Editing a nanobody against the DjlA N-terminal domain-containing protein

Target, from Gammaproteobacteria: MKTETLDVIVKIAACVCGKDGIISQMEEESIYNTITSKSSNYTLEFFNKAIDDFFDENLQLEDYLEKVKILGIHEFVIYLCEVSASADGLDIKENIALNKVKLILGDKL

Starting nanobody: QVQLVESGGALVQPGGSLRLSCAASGFDISKYRNRWYRQAPGKEREWVAGMGLFGGYGSYEDSVKGRFTISRDDARNTVYLQMNSLKPEDTAVYYCNVIDSPNYWGQGTQVTVSS

The predicted pose of the binder on its target:
């Protein structure tokens, strides 16, 4: 999988995990470990850059989801969001964001 | 009261080195993503380096990679930017930043690289 696509997937997970502009260390570690288990070429340097870019870009979850909608990776994106948001307990905001991911990526019409 | 104070900026010749400090008070800097930005006269503020929450690794803008190193001393609640092989294009006011809600910034420290 291309590094550019992995950067977008990281940012999707960051949107889901973010609580008032903060992502916990447990959530960041879960995102990174899950991605590297599938794509061993993705480095911690790439990951840290992607997270820093996420905070500066001020884009919405829907903007990132649009970039991957046609790539046929929906199951992995949903899985990543589920695992990372659950890393330190799933709250109401994270659950709402996770359901939006499932709705947008699962929509076949 | 949350505060970030940058220091260590100076006039230095090309090829020289400086270490910038960002001292935090009122919160634990190790719990947040730490970043350095710079702003040259007439330009937008640009990201220079960042330190993530785990692994102790920094990330860097391409033009400073290999020359600059971000680090953190948790006991002193301080983030550093070690700048080596300085070039005239590194001349700027350097700011530290902590991602929080709202984001906090220091007042900046001037670095001037000139003969």

The target's site is an acidic helical surface with hydrophobic side chains among the charges, bordered by the D20–S24 loop. The nanobody's CDR1 arginines, R33 and R35, meet target E28, D52 and D56, while its CDR2 residue F54 lies against a patch including target Y32, L44 and F47. Numbering is sequential along each chain, not by an antibody scheme. All structures and binding effects here, however believable, are computed rather than measured.

Each round edits the parent, meaning the best nanobody so far, and is compared with it.

What does G56→P in CDR2 do in round 1?

Prediction: Binding is essentially unchanged, so the parent stays. Neither glycine nor proline holds a steady contact with the target, although nanobody R33 picks up packing against target F55. The loop appears to tolerate proline's restricted backbone.

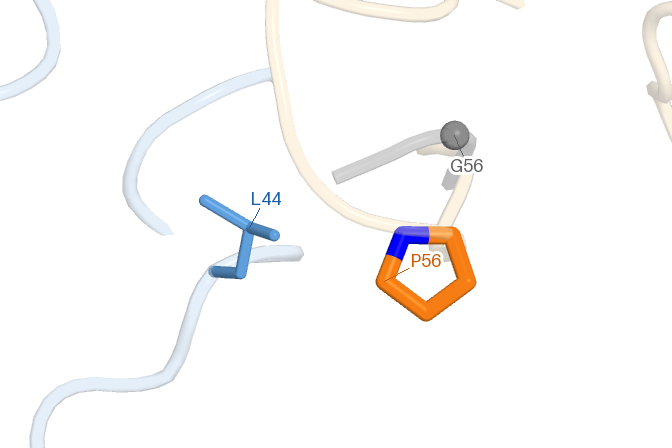
G56→P near target L44, with the old side chain gray, the new one orange and target residues blue. Here and below, any dashes link polar atoms that lie close in one sampled model; some don't hold up in repeat predictions, and the text doesn't count them.

How does round 2 fare with L53→T and G55→M in CDR2 and I99→W in CDR3?

Prediction: The variant is inferior by the score and is dropped. In the parent, L53 rests on target Q25 and E28, G55 grazes target L44, and I99 lies against target F55. The variant cannot be placed reliably. Lost packing or added bulk could be responsible, but the edits cannot be judged separately.

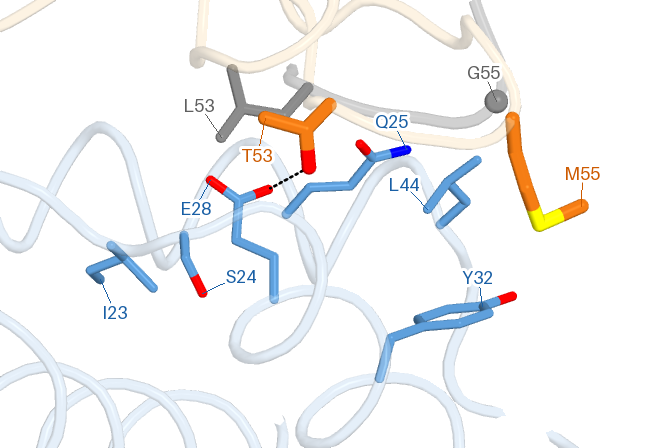
L53→T and G55→M with target I23, S24, Q25, E28, Y32 and L44.

Round 3 tries R33→S in CDR1. What follows?

Prediction: Binding is reduced, and the parent is kept. The arginine forms salt bridges with target E28 and D52, hydrogen bonds to target N48 and packs against target I51. Serine has neither the charge nor the reach for this, which probably explains why no dependable binding arrangement emerges.

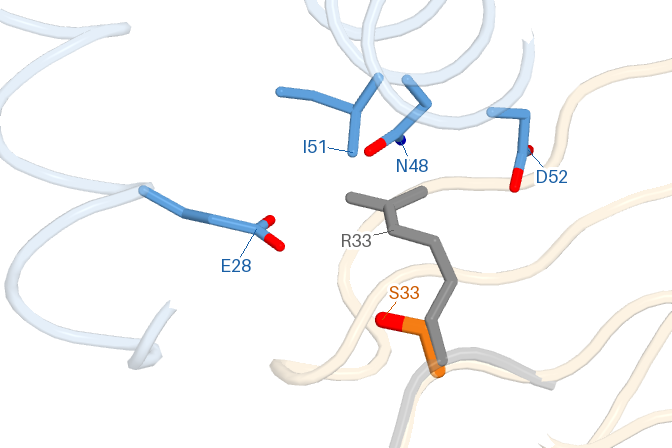
R33→S laid onto the parent's pose, with target E28, N48, I51 and D52.

What about Y32→F and R33→N in CDR1, with S101→Y in CDR3, in round 4?

Prediction: The effect is negative, and the edits are discarded. Nanobody Y32 has no lasting target contact, while S101 hydrogen bonds to the backbone of target D20. The variant's position is uncertain. Losing R33's charge is a plausible cause given round 3, though the other edits may contribute.

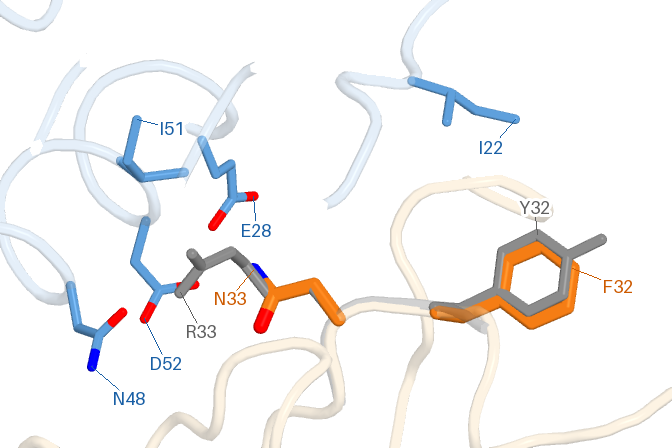
R33→N and Y32→F laid onto the parent's pose, with target I22, E28, N48, I51 and D52.

What comes of G52→Y in CDR2 in round 5?

Prediction: The variant is inferior to the parent, which stays. The glycine only brushes target N48, and with tyrosine the complex is not modelled convincingly. A large, rigid ring may fit poorly in the available space.

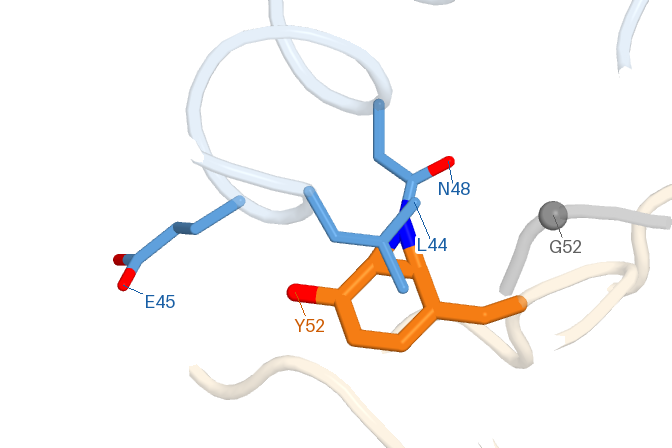
G52→Y with target L44, E45 and N48.

How does L53→F in CDR2 compare in round 6?

Prediction: Binding is reduced, so leucine is retained. It packs against target Q25 and E28, whereas the phenylalanine variant finds no clear placement. Both side chains are hydrophobic, suggesting that size or shape matters here.

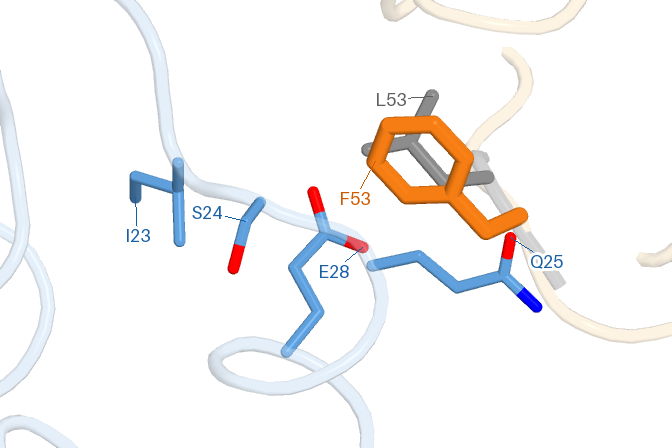
L53→F with target I23, S24, Q25 and E28.

In round 7, what is the effect of F54→T in CDR2?

Prediction: It is negative, and the parent stands. The phenylalanine ring spans target Q25, E28, E29, Y32, L44 and F47. Threonine is too small to cover that surface, a likely reason the variant lacks a trustworthy pose.

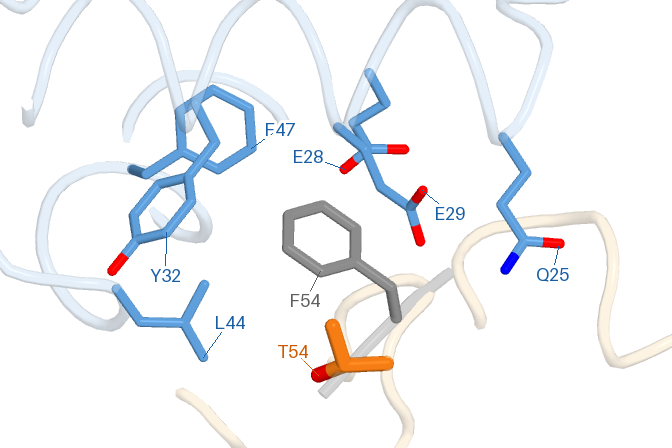
F54→T with target Q25, E28, E29, Y32, L44 and F47.

What happens with G52→N in CDR2 in round 8?

Prediction: This variant is inferior by the score and is set aside. Glycine's faint contact with target N48 gives way to an unresolved interface. A polar amide may be hard to bury near target L44 without suitable hydrogen-bond partners.

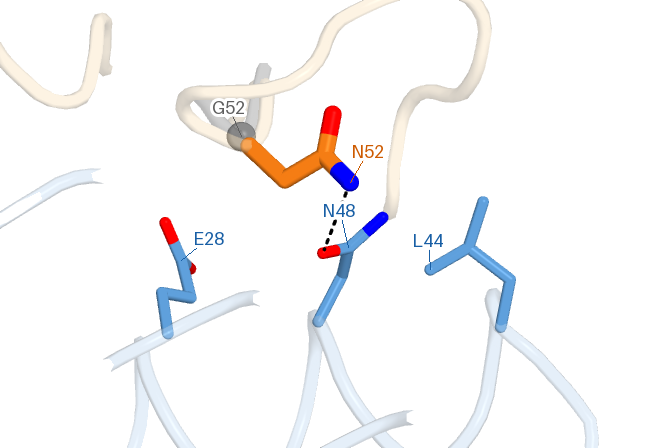
G52→N with target E28, L44 and N48.

Where does D100→N in CDR3 lead in round 9?

Prediction: Binding is improved, and this becomes the parent. Both aspartate and asparagine just skim target I22, so the contacts do not explain the gain. Removing a negative charge near an acidic target may ease repulsion.

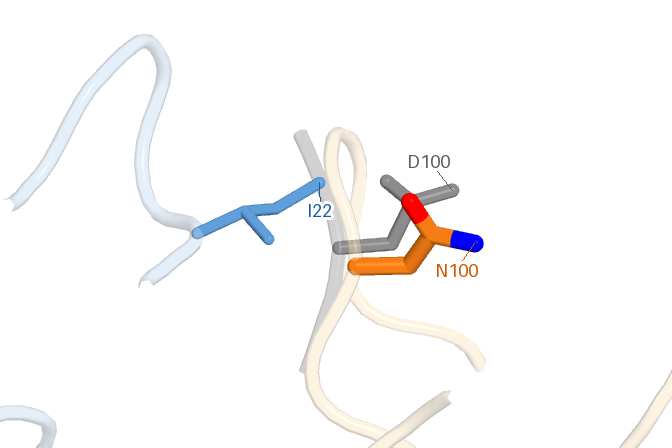
D100→N with target I22.

Round 10 pairs G52→L in CDR2 with S101→G in CDR3. What is the result?

Prediction: The effect is positive, and both edits carry forward. Where glycine hardly met target N48, L52 packs against target E28, L44, F47 and N48. Leucine may suit this partly hydrophobic spot because it is less bulky than tyrosine and less polar than asparagine. G101 replaces serine's by now marginal contacts with a backbone-to-backbone hydrogen bond to target G21.

Nanobody L53 and F54 also gain backbone hydrogen bonds with target E28, and N100 bonds to the backbone of target I23. Some contacts disappear, including nanobody Y37's bond to target D56 and F54's packing on target L44. Neither edit can take sole credit.

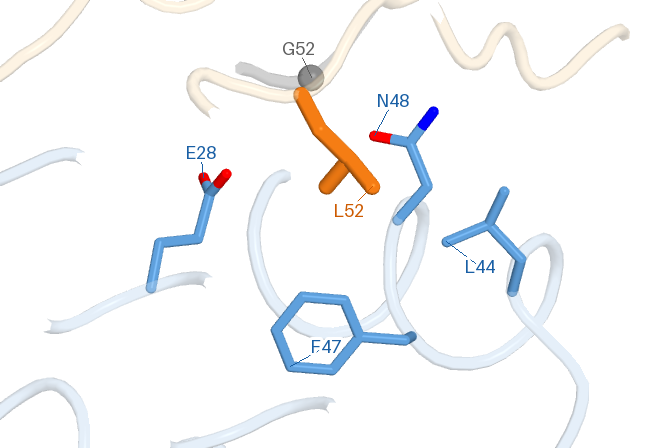
G52→L with target E28, L44, F47 and N48.

How do D28→P and N34→V in CDR1, with G55→T in CDR2, perform in round 11?

Prediction: The variant is superior by the score and becomes the parent. Nanobody positions 28 and 34 make no consistent target contact before or after, and position 55 trades a light touch on target Q25 for one on target L44. Nearby, nanobody F54 gains packing on target L44 and F47, and Y57 hydrogen bonds to target E45, while L52 and L53 lose packing on target E28. The benefit may be indirect, through loop shape or one less negative charge.

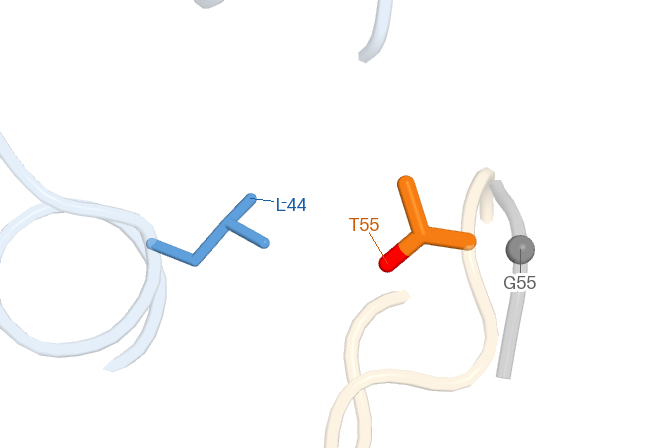
G55→T with target L44.

What do the CDR2 edits L52→T, L53→K and F54→H do in round 12?

Prediction: Binding is greatly reduced, and the parent stays. The original residues together cover target Q25, E28, E29, Y32, L44, F47 and N48. With more polar replacements, no credible complex forms. Adding lysine near target acids apparently cannot make up for the lost hydrophobic surface.

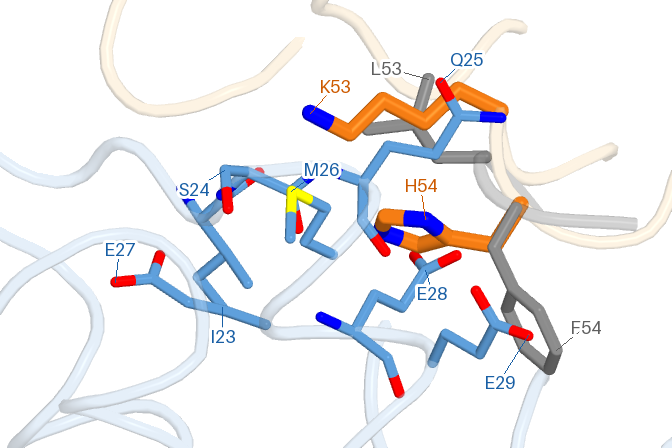
F54→H and L53→K laid onto the parent's pose, with target I23 through E29.

And R35→K in CDR1 with S59→N in CDR2, in round 13?

Prediction: The effect is strongly negative, so neither edit is kept. R35 forms salt bridges with target D52 and D56, but lysine retains only D52. S59 hydrogen bonds to target E45 and N48, whereas asparagine merely packs against N48. Nanobody R33 also loses its bonds to target N48 and D52, though it gains one to the backbone of target I23. These seemingly conservative edits appear to disrupt a polar network that depends on side-chain geometry.

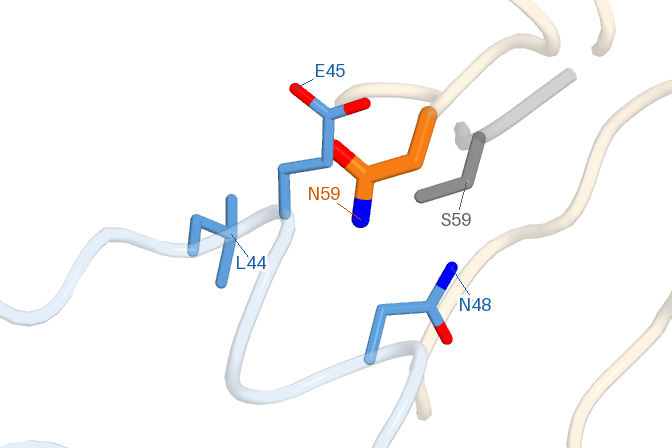
S59→N with target L44, E45 and N48.

What does round 14 show for I99→V in CDR3?

Prediction: Binding is about unchanged, and the parent keeps isoleucine. Both residues pack against target F55, and framework W47 gains a hydrogen bond to target D52. The slightly smaller hydrophobic side chain seems sufficient.

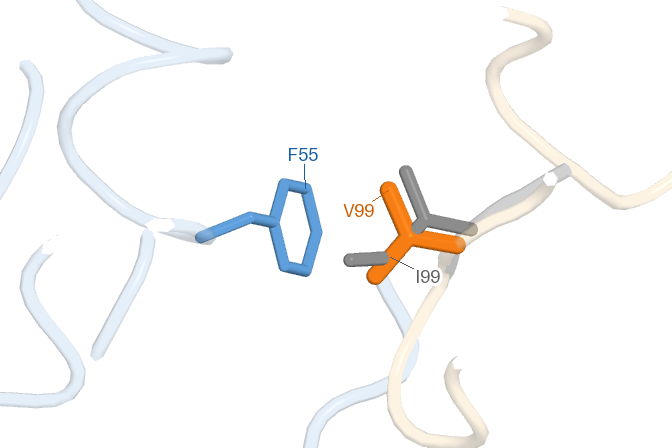
I99→V with target F55.

How does R33→S fare on the current parent in round 15?

Prediction: The variant is far inferior and is dropped. Here the arginine pairs with target E28 and D52, hydrogen bonds to target N48 and packs on target I51 and F55. Serine again leaves the pose in doubt, so the accumulated edits do not appear to make R33 dispensable.

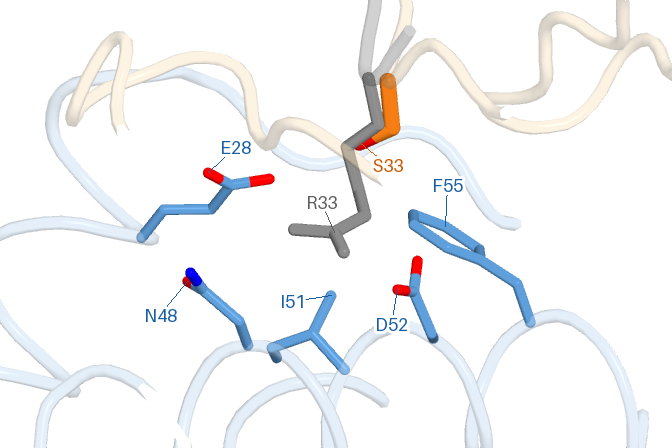
R33→S with target E28, N48, I51, D52 and F55.

What does G56→P do on the current parent in round 16?

Prediction: Binding is improved, and proline joins the parent. Position 56 still has no regular target contact. Nanobody R33 gains a hydrogen bond to the backbone of target I23 while giving up target N48 and I51, and R35 adds packing and a hydrogen bond to the backbone of target D52. Proline may steady a CDR2 that now contains L52 and T55. Since it made no difference in round 1, its value seems to depend on the surrounding sequence.

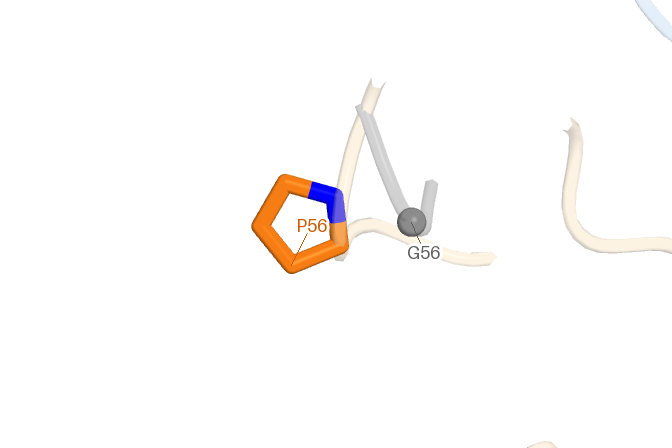
G56→P, with no target residue close enough to be drawn.

Round 17 combines T55→R in CDR2 with I99→K and G101→I in CDR3. How does it compare?

Prediction: Binding is reduced, and the parent remains. R55 exchanges packing on target L44 for a salt bridge with target E29. K99 keeps contact with target F55, packs on target D52 and pairs with target D56. I101 packs on target F55 and N58, but glycine's backbone bond to target G21 is gone. The pose shifts, and nanobody R33 and R35 lose their bonds to the backbone of target I23 and D52, although R33 regains target N48. The new salt bridges apparently do not repay the rearrangement.

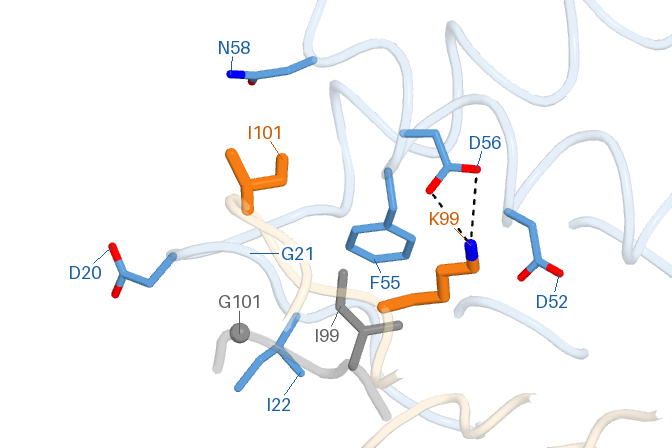
I99→K and G101→I with target D20, G21, I22, D52, F55, D56 and N58.

The best design overall comes from round 16 and carries D28→P, N34→V, G52→L, G55→T, G56→P, D100→N and S101→G. Its predicted binding is greatly improved over the start, and its interface is modelled with confidence.

Final nanobody: QVQLVESGGALVQPGGSLRLSCAASGFPISKYRVRWYRQAPGKEREWVAGMLLFTPYGSYEDSVKGRFTISRDDARNTVYLQMNSLKPEDTAVYYCNVINGPNYWGQGTQVTVSS

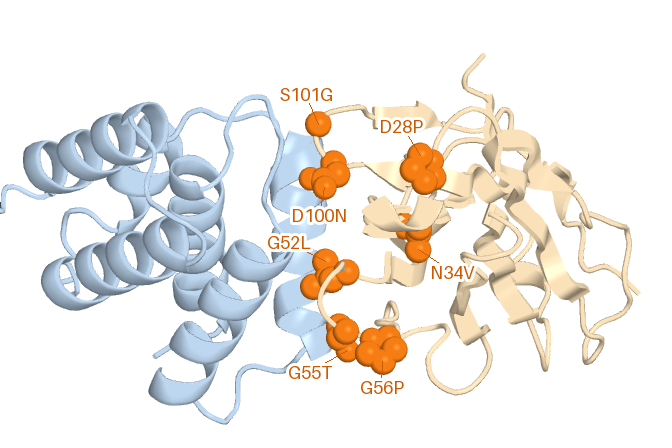
The final complex, with the target pale blue, the nanobody pale orange and side chains that differ from the start as orange spheres.

What does this target want from a binder?

The predictions favor arginines at nanobody positions 33 and 35, facing target E28 and the D52–D56 pair. They also favor a hydrophobic CDR2, with leucines at 52 and 53 and phenylalanine at 54, covering the surface around target E28, Y32, L44 and F47. Proline at 56 appears to support this version of the loop. Nanobody S59 and framework Y37, W47 and K65 add polar contacts with target N48, D56, D52 and E45, respectively.

In CDR3, the predictions favor isoleucine or valine at 99 against target F55, followed by neutral N100 and small G101, which bond to the target's loop backbone. They argue against shortening R33 or F54, placing tyrosine or asparagine at 52, enlarging L53 to phenylalanine, or making the CDR2 patch polar. Extra positive charge is no guarantee of better predicted binding, even on this acidic surface.